# Side-chain replacements in a nanobody against TcmI

The target was the tetracenomycin polyketide synthesis protein TcmI from Thermomonosporaceae.

Target sequence: MSRTLIVAKMDRDNADEVKRIFAESDNSELPHLLGVRERRLYRFHDLYFHSIESDESLAAPLAEVRENPLWIDINSRLSGLISAYDPQTWRSPRDAMAEEFYLWRPSR

Starting nanobody, numbered sequentially along the chain: QVQLQESGGGLVQPGGSLRLSCAASGFTLIIVAMGWFRQAPGKEREFVAASTRPVGRTNYADSVKGRFTISTDNAKNTVYLQMNSLNSGDTAVYYCAAARYWGWSWSSESGYSYWGQGTQVTVSS

Structure prediction before any mutation:
Amino acid sequence: MSRTLIVAKMDRDNADEVKRIFAESDNSELPHLLGVRERRLYRFHDLYFHSIESDESLAAPLAEVRENPLWIDINSRLSGLISAYDPQTWRSPRDAMAEEFYLWRPSR
Amino acid sequence: QVQLQESGGGLVQPGGSLRLSCAASGFTLIIVAMGWFRQAPGKEREFVAASTRPVGRTNYADSVKGRFTISTDNAKNTVYLQMNSLNSGDTAVYYCAAARYWGWSWSSESGYSYWGQGTQVTVSS
């Protein structure tokens, strides 16, 4: 079980369209192909946070779907609505993934 | 992979017009946006205009708004830049660029994964 946090920029007014895009994509096979179990989208000022719970790290599944029409479609529909937090260093979706530096869970 | 080929550059007089084309070939389905940058001698390459695809959201550098128009032919995987009211400040090598991932930014080169070789535009009296 793995969790990924994506951080990016988004105009607050784009949230409804981004929600629609994910709702349509999540009715497809794409979440299953990526092993996604849960998706949460958060807006804070001009920031966008995307939490994903998945069966395993997304690195291998994302590589496997890079030419899949479903991934290409959502990737293109999000274009222009959300953008890199740091445009100068961003080259791919992996560059938007936050580093986990602390995890705590209760015992049993 | 994706390759980009520009055409349409040349010499024009001030106030004149020119239309640039950029055709994408290869696995073009992964392209989410196409656009243009330019580089004048001794200057850094700068953003001109870009359009997303298949929905054509556009953005322009302030220096070209109202004079330049970007458009696309998705069936031919081609983007066009119509340049009107040209002046000497528009003299540059114009590069076509394409983005493959959602997180690209209009004016940042690092988000554009594929680049053409450039075409020269010269505005001179």

All structures and binding changes below were predicted by a computational model, and none was observed experimentally.

## R57L

For R57L, the model expected binding to fall sharply from that of the starting design, the first template. In CDR2, R57 had formed a salt bridge with target E17, hydrogen-bonded to the S79 backbone and rested against L81. Leucine could supply neither polar interaction, a possible cause, although the mutant could not be docked reliably.

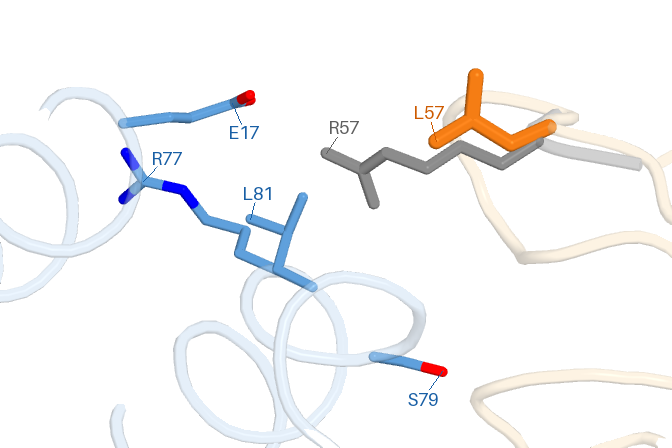
R57L overlaid on the earlier pose near target E17, R77, S79 and L81, with the old side chain gray, the new one orange and target residues blue. Only one of the repeated predictions is pictured each time, with dashes for its possible hydrogen bonds; a bond that most other predictions lack is treated as absent in the text.

## G111N

Predicted binding was diminished by G111N. This CDR3 glycine had only grazed target W90, and the mutant's placement was uncertain. The loop may have needed glycine's small size or backbone freedom.

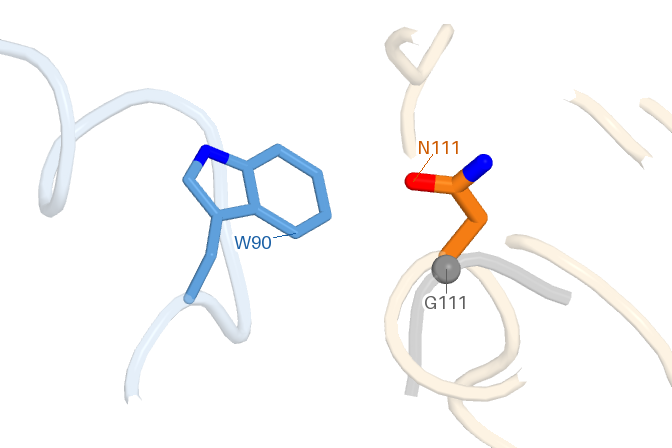
G111N beside target W90.

## G111A

By the model's reckoning, G111A was a far weaker binder than the template. No dependable pose emerged. That a single methyl group near target W90 cost so much suggested a requirement for glycine itself.

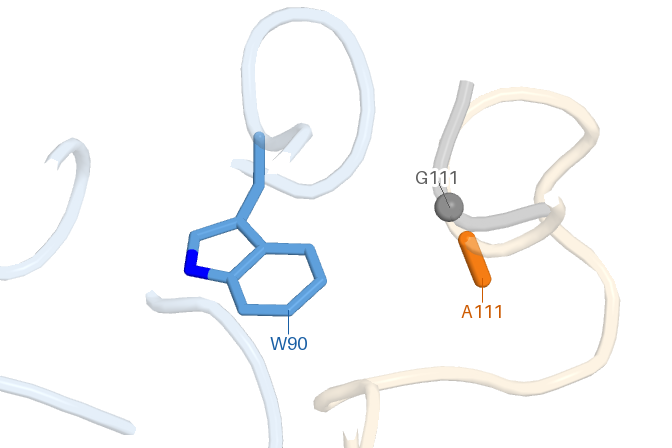
G111A overlaid on the earlier pose, beside target W90.

## S110N

The verdict on S110N was greatly improved predicted binding. In CDR3, serine had hydrogen-bonded to the target backbone at P87, Q88 and W90, and asparagine kept the bonds to P87 and Q88. Elsewhere, binder R100 gained a bond to the target's R66 backbone and binder W102 met target S83, while binder R57 lost its polar contacts.

The longer amide may have let CDR3 settle more favorably, though the contacts did not explain the size of the gain. S110N was carried forward in the new template.

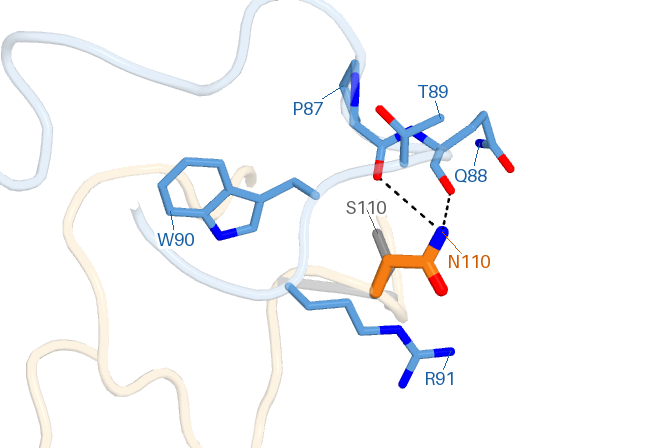
S110N beside the target loop from P87 to R91.

## I30R

In the I30R mutant, predicted recognition of the target was much poorer than in the template. I30, in CDR1, had lain against target I72. No trustworthy pose was found, but a long, charged side chain was plausibly a poor substitute in that hydrophobic contact.

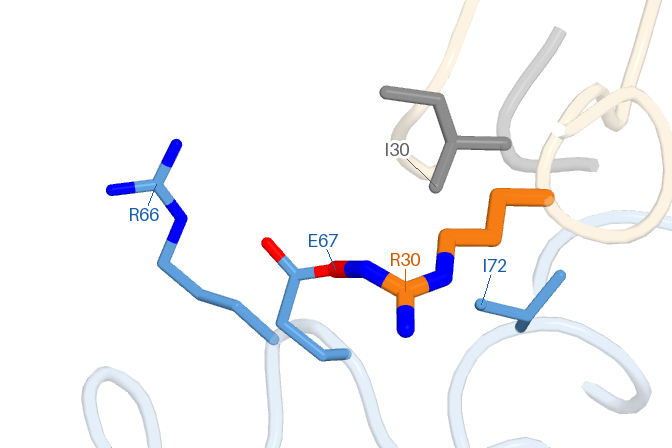
I30R near target R66, E67 and I72.

## N110R

The N110R mutant appeared, in the model, to bind less strongly than the template. Arginine lay against target Q88 and still bonded to its backbone, but lost asparagine's bond to P87. It also brought positive charge close to target R91, so repulsion may have contributed.

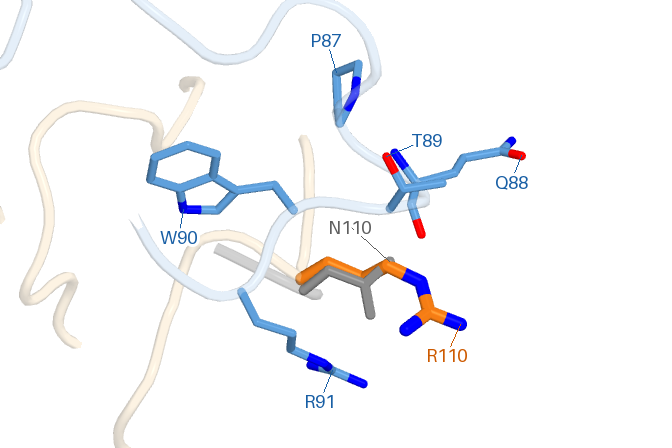
N110R with target P87, Q88 and R91.

## R53N

For R53N, the model expected binding to drop. The CDR2 arginine had only brushed target S76, whereas the new residue hydrogen-bonded to it through its own backbone. Binder V32 also gained contacts, but binder R100 lost its bond to the target's R66 backbone. These exchanges did not clearly account for the decline.

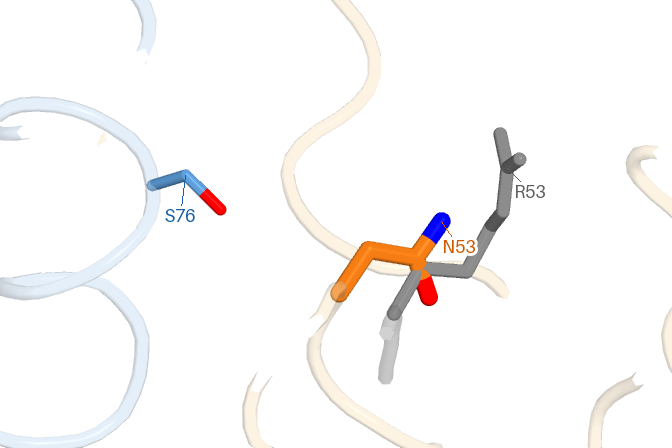
R53N beside target S76.

## G103V

G103V reduced computed binding. In CDR3, G103 had formed a backbone-to-backbone hydrogen bond with target A84. Valine lost it and made only glancing contact with target A8, I82, S83, A84 and W90, while binder W102 came away from target I6. The branched side chain probably kept the backbones apart.

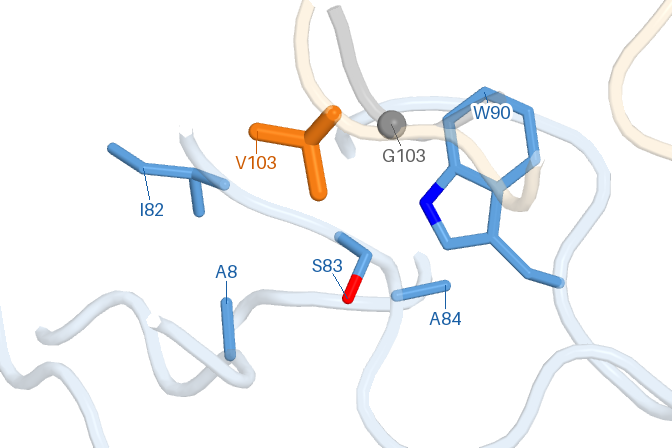
G103V among target A8, I82, S83, A84 and W90.

## G111E

The model rated G111E a much weaker binder than the template. Glutamate packed against target W90, which glycine had hardly reached, but the nanobody shifted. Binder F27 and I30 lost their hold on target I72, and binder P54 and W102 met it instead. Accommodating a side chain here apparently disturbed distant contacts.

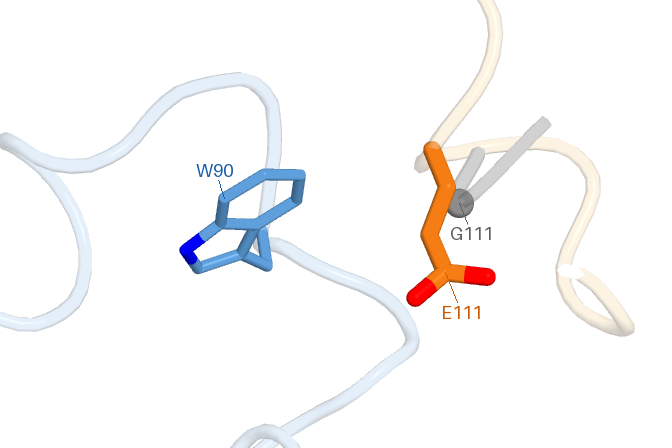
G111E beside target W90.

## Y101D

Y101D came down to poorer predicted binding. The CDR3 tyrosine had packed against target W71, W90, S92 and P93, and aspartate retained only W90 and P93. A short, charged side chain presumably covered this largely nonpolar surface less well than an aromatic ring.

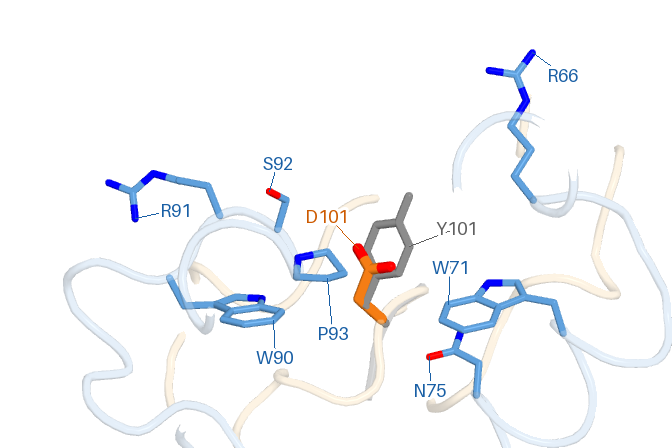
Y101D with target W71, W90, S92 and P93.

## G103R

With G103R, computed recognition was far poorer than with the template. The mutant had no credible pose. As with valine, added bulk may have obstructed the close approach that let glycine bond to the target's A84 backbone.

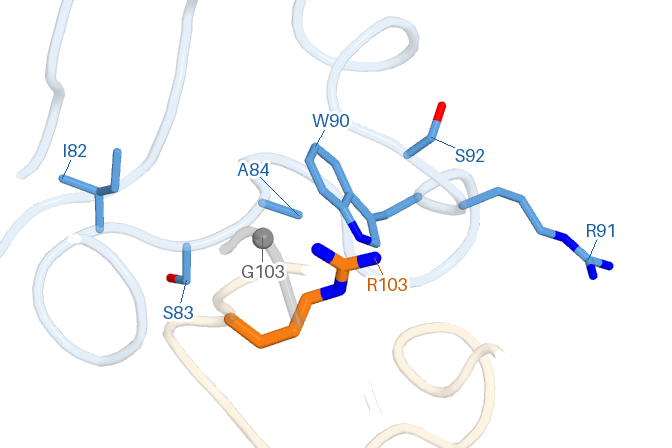
G103R overlaid on the earlier pose, near target I82, S83, A84 and W90.

## N110F

It seemed from the predictions that N110F bound far less strongly than the template. Phenylalanine leaned on target Q88 and R91, but its ring could not replace asparagine's hydrogen bonds to the P87 and Q88 backbone. Binder R100 also lost its bonds to target R66 and N75. Taken with arginine's result, this suggested that the site preferred a compact, neutral hydrogen-bond donor.

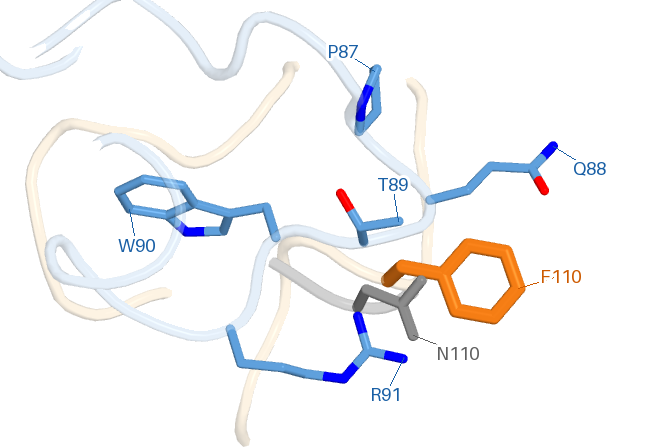
N110F with target P87, Q88 and R91.

## V32L

For V32L, binding was expected to decline. In CDR1, valine had sat against target S76 and S79. Leucine contacted N75 and S76 and bonded to S79 through its backbone, and binder R57 recovered its polar contacts. However, binder I30 left target I72, and binder R100 lost its bonds to target R66 and N75. The larger side chain may have nudged its neighbors out of place.

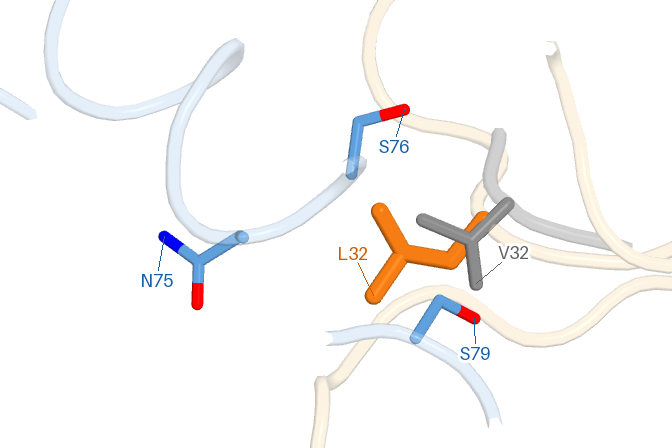
V32L with target N75, S76 and S79.

## R100G

Modelled binding was greatly diminished by R100G. This CDR3 arginine had hydrogen-bonded to the target's R66 backbone, despite lying near R66's own positive charge, and to target N75 through its own backbone. Glycine removed the charge conflict but also the side-chain bond, and may have loosened the loop. Without a reliable pose, the cause remained uncertain.

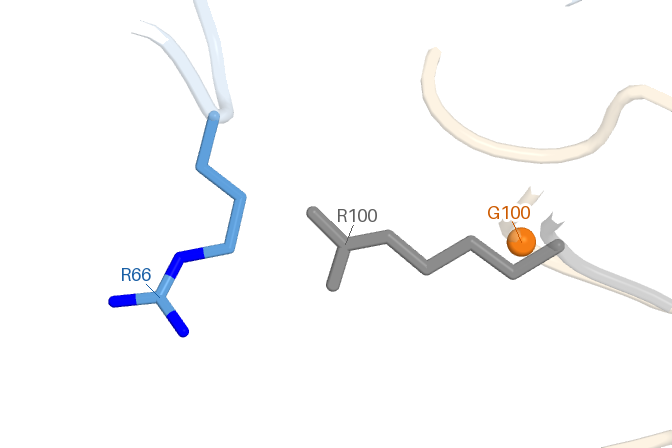
R100G near target R66.

## G111M

By the model's estimate, G111M was a far weaker binder than the template. It yielded no convincing pose. Small, polar, charged and now hydrophobic replacements had all fared worse than glycine near target W90, pointing to a constraint on space or backbone shape.

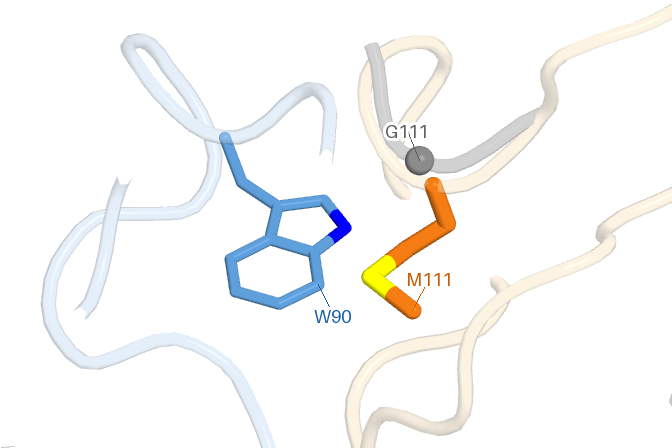
G111M overlaid on the earlier pose, beside target W90.

## L29I

The predicted result for L29I was poorer binding. In CDR1, isoleucine packed against target I72, which leucine had merely skimmed. Yet binder F27 and I30 both lost contact with I72, and binder R100 lost its bond to target R66. The new contact seemed to displace more useful ones.

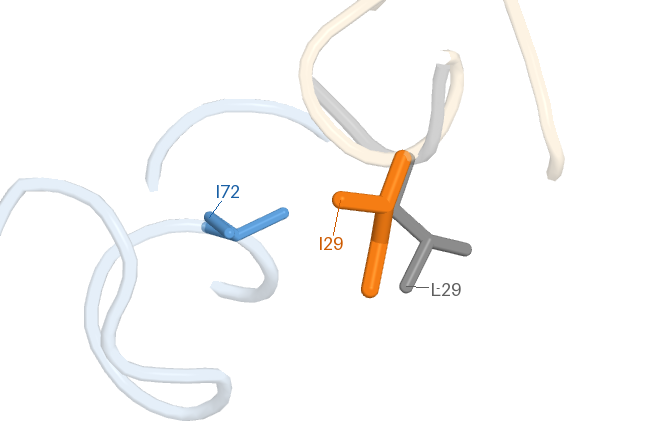
L29I beside target I72.

## R100E

In the R100E mutant, predicted recognition was improved over the template. Arginine had placed a like charge beside target R66 while bonding to its backbone. Glutamate formed a salt bridge with R66 instead and preserved the bond from its own backbone to target N75. Binder Y114 also gained a hydrogen bond to R66.

Turning repulsion into attraction was the likely benefit. R100E joined S110N in the template.

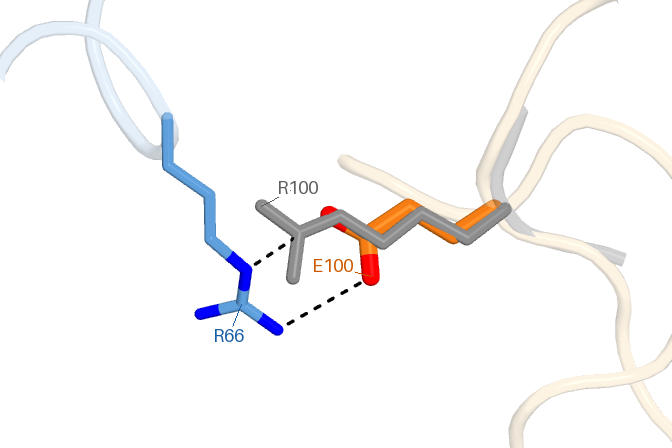
R100E beside target R66.

## G103L

The G103L mutant appeared to bind less strongly than the template, according to the model. Leucine gave up glycine's backbone bond to target A84 and lay against S79 as the nanobody shifted. Binder R57 gained polar contacts, but binder F27 and I30 left target I72, and binder E100 lost its salt bridge with target R66. Again, the position seemed to lack room for a bulky side chain.

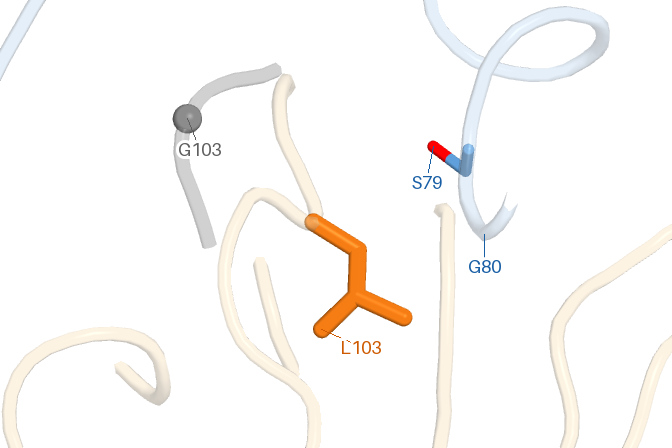
G103L near target S79 and G80, with the old binder overlaid on the new pose.

## W102A

For W102A, the model expected a steep fall in binding. This CDR3 tryptophan had nestled among target I6, A8, L78, I82, S83, W90 and A96, with its backbone bonded to N75. Alanine kept no stable contact with the target, and neighboring Y101 lost target W71. The large indole had probably anchored the loop in a hydrophobic pocket that a methyl group could not fill.

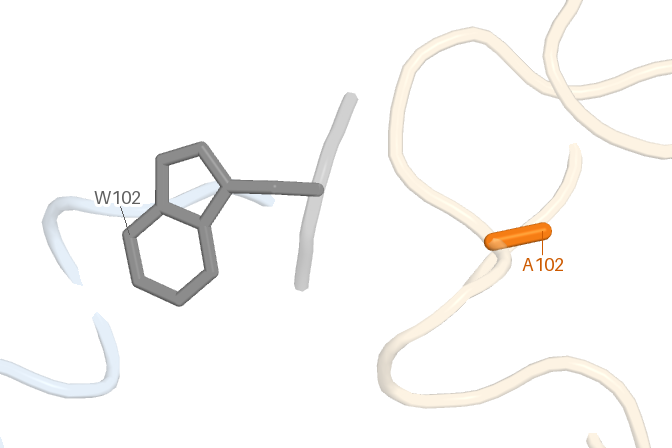
W102A, with the old binder overlaid on the new pose and no target residue close enough to be drawn.

## The overall best design

The best design was R100E+S110N. It was predicted to bind far better than the starting nanobody, with moderate confidence in its modelled interface.

Final sequence: QVQLQESGGGLVQPGGSLRLSCAASGFTLIIVAMGWFRQAPGKEREFVAASTRPVGRTNYADSVKGRFTISTDNAKNTVYLQMNSLNSGDTAVYYCAAAEYWGWSWSSENGYSYWGQGTQVTVSS

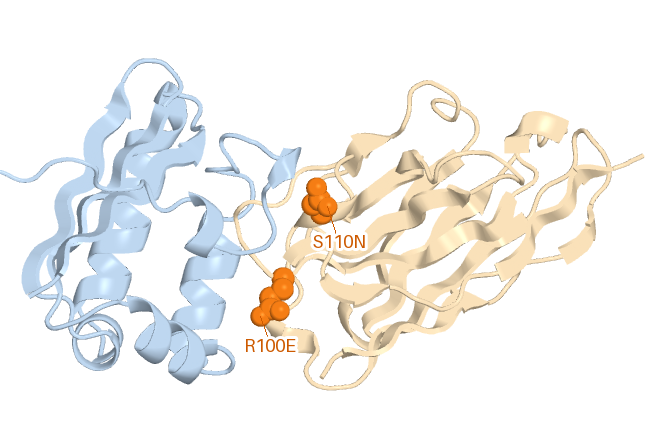
The whole final complex, with the target pale blue, the binder pale orange and the side chains of R100E+S110N as orange spheres.

## What TcmI wanted from a binder

The predictions favored an interface carried mainly by CDR3. Binder W102 supplied a large aromatic side chain for the pocket around target I6, L78 and I82, and binder Y101 covered the surface around target W71 and P93. Position 100 did best with an acid facing target R66, and position 110 with a compact, neutral amide bonding to the target backbone at Q88. Glycine was preferred at 103, where its backbone paired with target A84, and at 111.

In CDR1, the predictions favored keeping hydrophobic F27 and I30 against target I72, with leucine at 29 and the compact valine at 32. In CDR2, the arginines at 53 and 57 outperformed the replacements tried, although neither made a firm contact in the final model.

The changes to avoid were adding side chains at either glycine, shrinking the aromatic anchors, removing the side chain at 100, placing bulk at 110, and bringing positive charge near target R66 or R91. A new local contact often accompanied weaker predicted binding when established contacts were lost elsewhere.